The target is a CopY family transcriptional regulator from an unclassified Streptomyces, possibly just one domain of it: MADRTTGGAGHSRRRGRGALEAEMLGALRQASTPATVGWVQERLGGDLAYTTVMTILTRLHAKGAVVRERVGQSFQWTLISRGAP

The starting binder was an antibody Fv, numbered here sequentially along each chain: VH: QVQLQQPGTELVNPGASLKMSCKTSGYTFTRYFMHWVKQTPGQGLEWIGAINPMEGKASYSQKFKGKATLTTDTSSSTAYMQLSSLTSEDSAVYYCARGGGSGFGYWGQGTSVTVSS VL: QIVLTQSPSSLAVSVGEKVTLSCKSSQSLFDNILNKNRLAWYQQKSGRSPKLLLHWASTRASGVPDRFTGSGSGTDFTLTISSVKAEDLAVYYCQQSATTPRTFGGGTKLEIK

This is the structural model for those sequences.
């Protein structure tokens, strides 16, 4: 049952939604101020679309992991688990 | 197919302002930052700034604050950079580039700006 | 801001030779959330716009031949061309995205004998 990768095939893993979600939570933990979608997009890199980041943040919000506040035409996001008393 | 189209050359007078375009196609304009880069023989490549078309926010390198202004027109999928108070030091090639945070995968062909003395 | 120092400033090699280009950063480019280094490499041929070769220090961009490899971590990075072709005549730039403003190295000019 061992998962075998040939020696000639480099491992290039596309980030799945779960990996992106974990990275996003890590980035939000380190943010000193509420983060914009654009800030998260820049931090995660990898040519991510704005809508992909928005979708994941919206899912995290639905799960209760983050809060959001509308500022102009965008949202600012903060991690709940860091701020929960 | 992602394309960033820039005018090839601009000849301008000292003291004038120049607004140059970067017309995009082949992707959803508002989903990605647009970056601007200056290239001169003596200074190499310099990041000017970036604009997020979805949020309408621009950020600038300190050197270019007051010199460059970044805007977008989402209805035409076009990014703009305005350079003010032109001098011979502004003579350069200016690129727009679509970034994803880790590197710029798509570049315009560049606008060669010559400020006549 | 982060300063990137590339060396050598220029070199000339024959087709088929191995080339190693250096980019050194004044500060670490390692991102401990992503476990990746925020460094990119570009190739620019005369009269053309830059072309992304590598990002995350070692990940090849789409369509880039496997003779181009990137290595290094933290502050010291290397672009290697394992067997140079005539078409590799260009200036090579590194770029960091760890801090704003993004900055580029001064470039290395590769000439083919």
């Amino acid at each position: 049952m061992a998962d075998r990768t040939t020696g000639g095939a480099g491992h290039s893993r596309r980030r799945g939604r779960g990996a992106l979600e974990a990275e996003m939570l890590g980035a939000l933990r380190q943010a000193s101020t509420p983060a914009t979608v654009g800030w998260v997009q820049e931090r995660l890199g990898g040519d991510l679309a704005y809508t992909t980041v928005m979708t994941i943040l919206t899912r995290l919000h639905a799960k209760g992991a983050v809060v959001r506040e509308r500022v102009g035409q965008s949202f600012q996001w903060t991690l709940i688990s860091r701020g929960a008393p | 197919q992602v394309q960033l189209q820039q005018p090839g050359t601009e000849l301008v007078n000292p003291g004038a302002s120049l607004k140059m375009s970067c017309k995009t196609s082949g992707y959803t304009f508002t989903r990605y930052f647009m970056h601007w880069v200056k290239q001169t023989p003596g200074q190499g490549l310099e990041w000017i700034g970036a604009i997020n078309p979805m949020e309408g926010k621009a950020s600038y390198s300190q050197k270019f604050k007051g010199k460059a202004t970044l805007t977008t027109d989402t209805s035409s999928s076009t990014a703009y950079m305005q350079l003010s108070s032109l001098t011979s030091e502004d003579s350069a090639v200016y690129y727009c580039a679509r970034g994803g945070g880790s590197g710029f995968g798509y570049w315009g062909q560049g606008t060669s700006v010559t400020v006549s003395s | 801001q982060i300063v990137l120092t590339q060396s050598p400033s220029s070199l000339a090699v024959s087709v088929g030779e191995k080339v190693t280009l250096s980019c050194k950063s004044s500060q670490s480019l390692f991102d401990n959330i992503l476990n990746k280094n925020r460094l990119a490499w570009y190739q620019q041929k005369s009269g053309r716009s830059p072309k992304l070769l590598l990002h995350w220090a070692s990940t090849r961009a789409s369509g880039v031949p496997d003779r181009f490899t990137g290595s290094g971590s933290g502050t010291d990075f290397t672009l290697t061309i394992s067997s140079v072709k005539a078409e590799d005549l260009a200036v090579y730039y590194c770029q960091q995205s760890a801090t704003t403003p993004r900055t580029f190295g001064g470039g290395t000019k590769l000439e083919i004998k």

The site centred on the target's helical residues Gly38 and Gln41 to Leu44, the loop from Gly45 to Ala49, and Tyr50 and Thr51 in the next helix. The heavy chain covered much of this stretch, while the light chain met Glu42 to Gly45 and the helix bearing Glu23 and Gln30. All structures and binding changes described here are computed predictions, and none was observed in an experiment. Each variant was built on the template, meaning the best design up to that point.

When heavy-chain Tyr32Arg was introduced into the template, predicted binding declined. This CDR-H1 tyrosine had rested against the target's Asp47, Leu48 and Ala49. Arginine instead hydrogen-bonded to the backbone of target Gly46 and Leu48, and the binder shifted, costing heavy-chain Arg31 its backbone bonds to target Gln41 and Tyr50. New contacts elsewhere apparently did not make up for that.

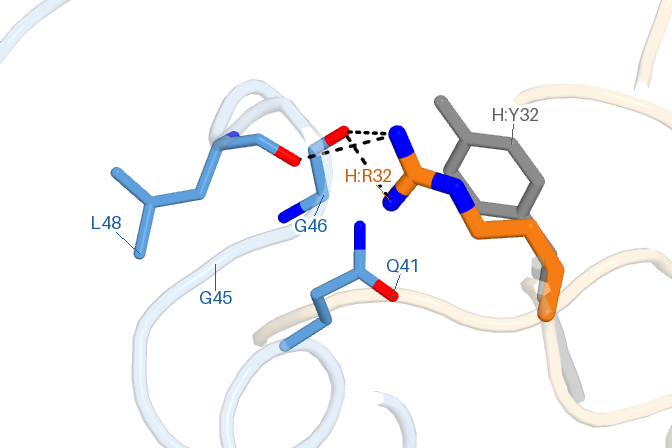
Heavy-chain Tyr32Arg near target Gln41, Gly46 and Leu48, with the old side chain gray, the new one orange and the target's residues blue. Throughout, dashed lines are the polar contacts of just the one model drawn; a bond that most other predictions lack is treated as absent in the text.

Light-chain Asn32Tyr made the binder's predicted hold much looser. The asparagine, in CDR-L1, had hydrogen-bonded to target Gln30. The variant had no reliable pose to inspect, but a large ring may fit poorly where a small amide sat.

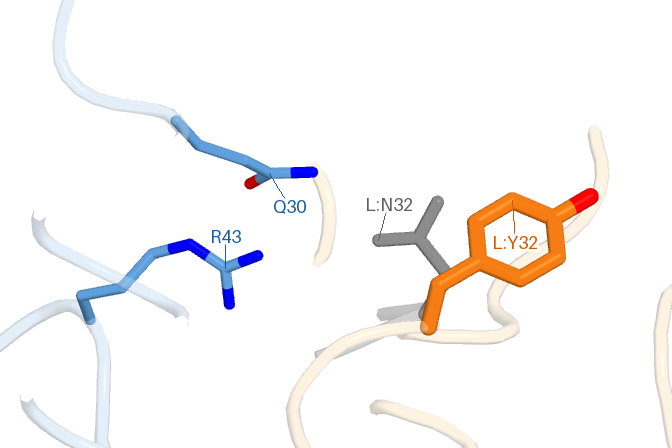
Light-chain Asn32Tyr with target Gln30 and Arg43.

With light-chain Leu34Tyr in place, the binder was predicted to fall far short of the template. This CDR-L1 leucine had nestled against target Glu23 and Leu44. The variant could not be placed with confidence, perhaps because the spot cannot take a broad, rigid ring.

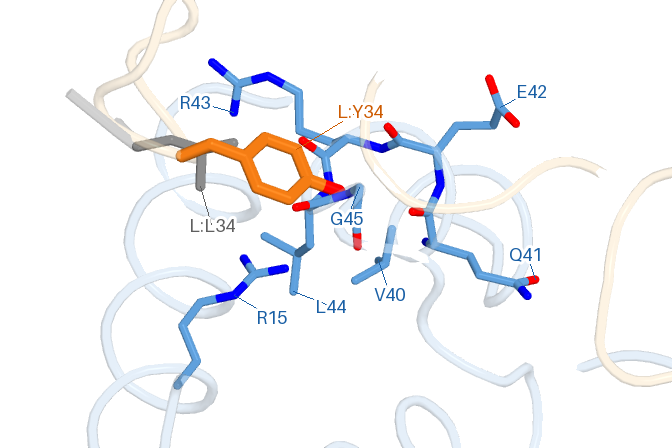
Light-chain Leu34Tyr, overlaid on the template's pose, near target Arg15, Arg43 and Leu44.

After heavy-chain Tyr106Gln, the binder was expected to hold on far more loosely, and its pose became uncertain. The tyrosine only grazed target Asp47, so the contacts do not explain a drop this large. It may support CDR-H3 from the base of the loop.

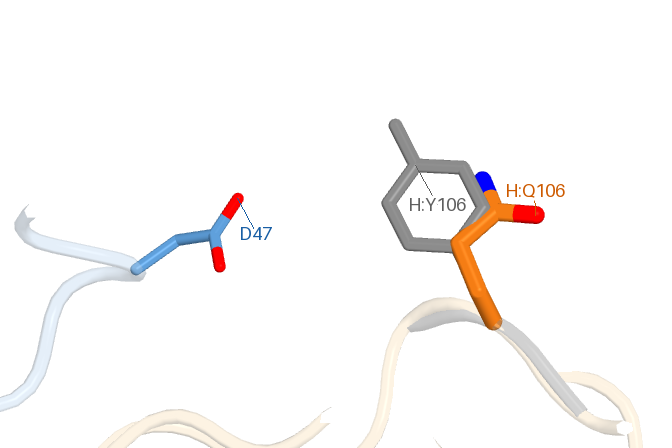
Heavy-chain Tyr106Gln, overlaid on the template's pose, with target Asp47.

Introducing heavy-chain Gly101Lys weakened predicted binding. The CDR-H3 glycine had only brushed target Glu42 and Gly45, whereas lysine lay against Gly46 and Asp47 and formed a salt bridge with the latter. However, the pose moved and heavy-chain Arg98 lost its own bridge to Asp47. The lysine seems to have traded one charge pair for another while disturbing the fit.

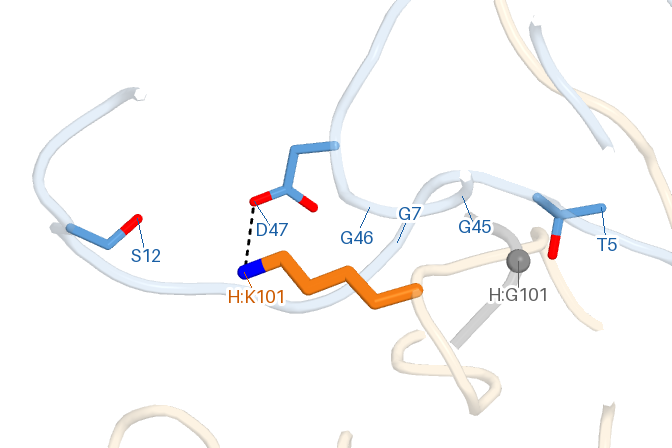
Heavy-chain Gly101Lys beside target Gly45, Gly46 and Asp47.

Heavy-chain Ser102Phe greatly loosened the modelled grip and left no dependable pose. The serine, also in CDR-H3, had hydrogen-bonded to the backbone of target Gly46. Phenylalanine's side chain cannot make that bond and is probably too bulky so close to the target's main chain.

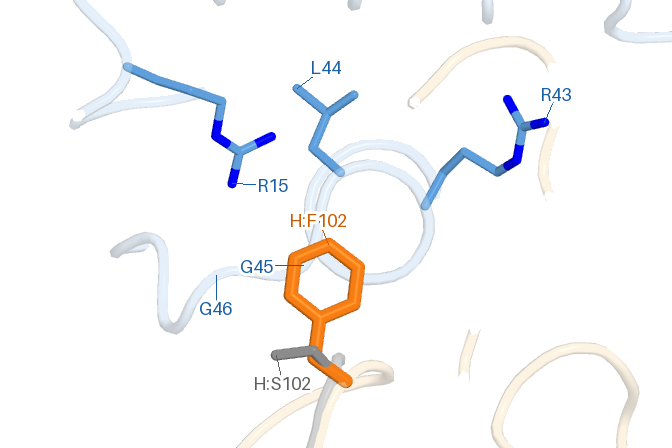
Heavy-chain Ser102Phe, overlaid on the template's pose, near target Arg43 to Gly46.

Carrying heavy-chain Met54Leu, the binder underperformed the template by a wide predicted margin. The CDR-H2 methionine had leaned on target Tyr50, and no convincing pose emerged with leucine. Both are hydrophobic, so the reason is unclear, though methionine's longer, unbranched chain may follow the ring better.

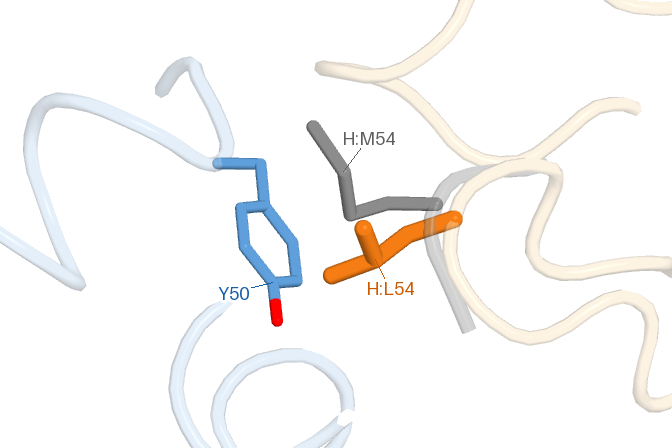
Heavy-chain Met54Leu, overlaid on the template's pose, with target Tyr50.

After heavy-chain Glu55Lys, the predicted hold was far weaker than the template's, and the pose was unresolved. This CDR-H2 glutamate had hydrogen-bonded to the backbone of target Gly38 and to Tyr50, whose side chain it also lay against. A carboxylate accepts hydrogen bonds while lysine's amine donates them, so the swap probably broke this anchor.

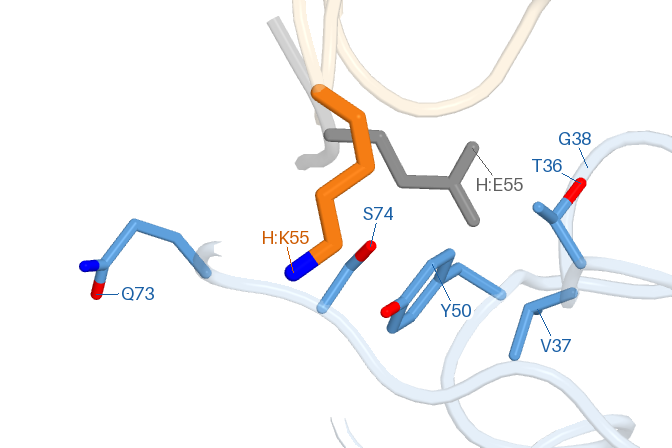
Heavy-chain Glu55Lys near target Val37, Gly38 and Tyr50.

When heavy-chain Ser102Asp was introduced, predicted binding improved. Aspartate hydrogen-bonded to the backbone of target Gly46, as serine had, and also settled against Gly45. Glycines leave their backbone exposed, which likely suits a short polar side chain far better than the phenylalanine tried earlier. This variant became the template.

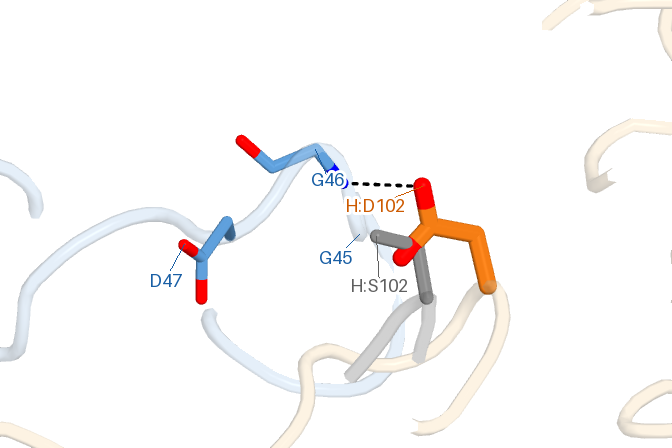
Heavy-chain Ser102Asp beside target Gly45, Gly46 and Asp47.

Light-chain Leu34Lys left the predicted hold neither tighter nor looser. Lysine preserved the packing against target Glu23 and Leu44, presumably through its hydrocarbon stem, and added a salt bridge to Glu23. Elsewhere, light-chain Ile33 reached target Arg43, while heavy-chain Glu55 lost a backbone bond to target Val37. Exposed salt bridges often repay little more than the cost of displacing water, which may be why nothing was gained. Leucine stayed.

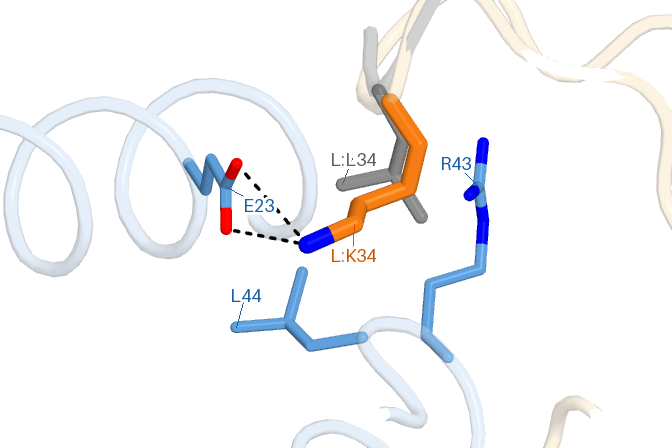
Light-chain Leu34Lys with target Glu23, Arg43 and Leu44.

With heavy-chain Tyr27Glu in place, the binder was predicted to underperform the template. The CDR-H1 tyrosine had made no consistent contact with the target, and glutamate found a hydrogen bond to its His11. Yet heavy-chain Arg31 lost touch with target Thr51, Asp102 with Gly45, and Arg98 no longer bridged to Asp47. The ring may have been holding its own loop in shape.

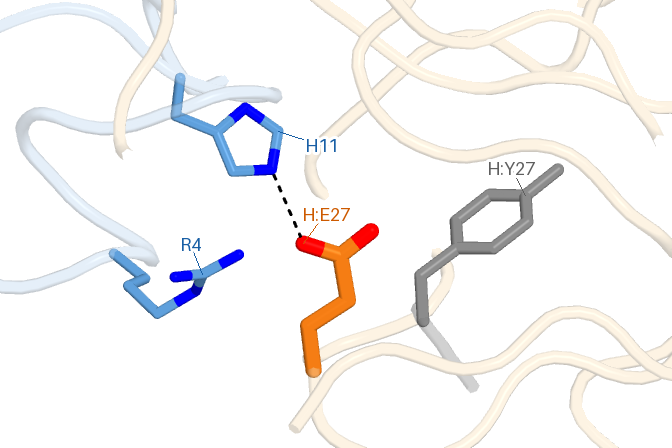
Heavy-chain Tyr27Glu with target Arg4 and His11.

After light-chain Asn32Glu, the binder was expected to hold on much more loosely. Glutamate could in principle bond to target Gln30 as asparagine did, but no trustworthy pose was found. With tyrosine also faring badly, this position may need a small residue to fit the site or shape CDR-L1.

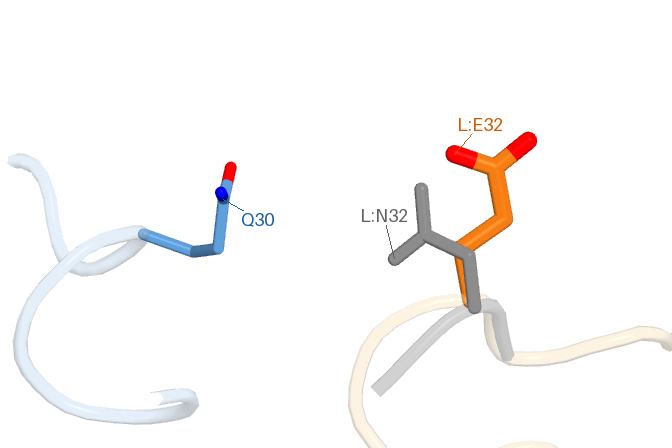
Light-chain Asn32Glu with target Gln30.

Introducing heavy-chain Arg31Asp strengthened predicted binding. The pose shifted, but this CDR-H1 position retained its backbone bonds to target Gln41 and Tyr50 and its packing on Ala49 and Thr51. Aspartate added hydrogen bonds to both the backbone and side chain of Thr51. Near the start of a helix, backbone NH groups are often free, and a short carboxylate plausibly caps them. Light-chain Ile33 also gained contact with target Arg43, while heavy-chain Glu55 let go of Val37. The mutation joined Ser102Asp in the template.

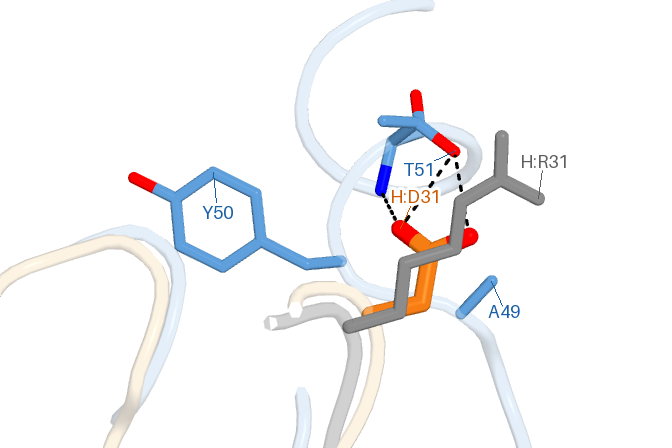
Heavy-chain Arg31Asp beside target Ala49, Tyr50 and Thr51.

Light-chain Leu34Ile had little effect on the modelled grip. Isoleucine sat against target Glu23 and Leu44 just as leucine did, although light-chain Trp56 lost contact with target Gly45. The position appears to accept various aliphatic shapes, and the template kept its leucine.

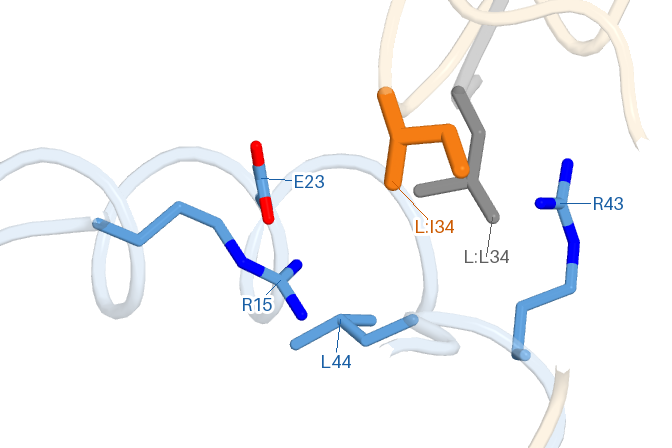
Light-chain Leu34Ile with target Glu23, Arg43 and Leu44.

With heavy-chain Gly99Lys in place, the binder was predicted to outperform the template. The CDR-H3 glycine had hardly reached target Glu42, whereas lysine hydrogen-bonded to the backbone of Gly46. The backbone of heavy-chain Gly101 now bonded to target Asp47, and heavy-chain Asp31 gained a further bond to the backbone of Tyr50. In exchange, heavy-chain Arg98 lost its bridge to Asp47, and light-chain Asn32 and Arg38 lost their bonds to target Gln30 and Glu42, respectively. Closer pairing with the target's loop seems to have outweighed these losses, and the mutation was kept.

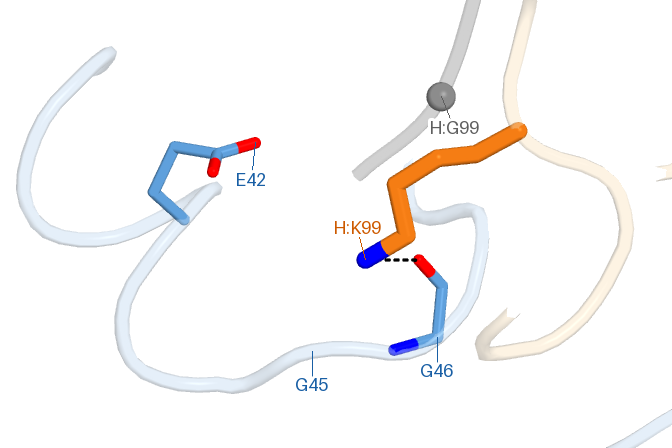
Heavy-chain Gly99Lys near target Glu42, Gly45 and Gly46.

The best design overall carried heavy-chain Arg31Asp + Gly99Lys + Ser102Asp, had a confidently modelled interface, and was predicted to bind far better than the starting antibody: VH: QVQLQQPGTELVNPGASLKMSCKTSGYTFTDYFMHWVKQTPGQGLEWIGAINPMEGKASYSQKFKGKATLTTDTSSSTAYMQLSSLTSEDSAVYYCARKGGDGFGYWGQGTSVTVSS VL: QIVLTQSPSSLAVSVGEKVTLSCKSSQSLFDNILNKNRLAWYQQKSGRSPKLLLHWASTRASGVPDRFTGSGSGTDFTLTISSVKAEDLAVYYCQQSATTPRTFGGGTKLEIK

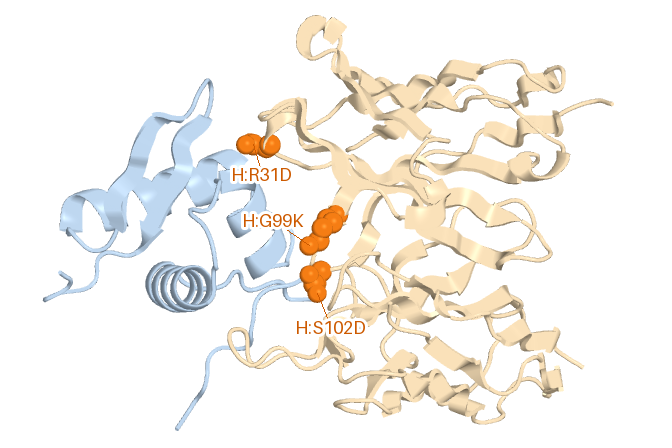
The whole final complex, with the target pale blue, the binder pale orange and the side chains that differ from the start as orange spheres.

For this target, the predictions favor polar side chains that bond to the exposed backbone from Gly46 to Thr51. On the heavy chain, that means aspartate at 31 facing target Tyr50 and Thr51, and lysine at 99 and aspartate at 102 facing Gly46, with glycine left at 101. They also favor keeping heavy-chain Met54 and Glu55 against target Tyr50, Tyr32 against the target's loop, and Tyr27 and Tyr106 as likely structural supports. Heavy-chain Phe33 and the salt bridges from light-chain Asp31 and Arg102 to target Arg43 and Glu42 persisted, though they were never varied.

On the light chain, the predictions favor asparagine at 32 and a side chain with an aliphatic body at 34. They argue against new aromatic rings at those positions or at heavy-chain 102, and against positive charge at heavy-chain 32, 55 or 101. New salt bridges brought no predicted gain in themselves, whereas every mutation that was kept bonded to the target's backbone while leaving heavy-chain 31 paired with Gln41 and Tyr50.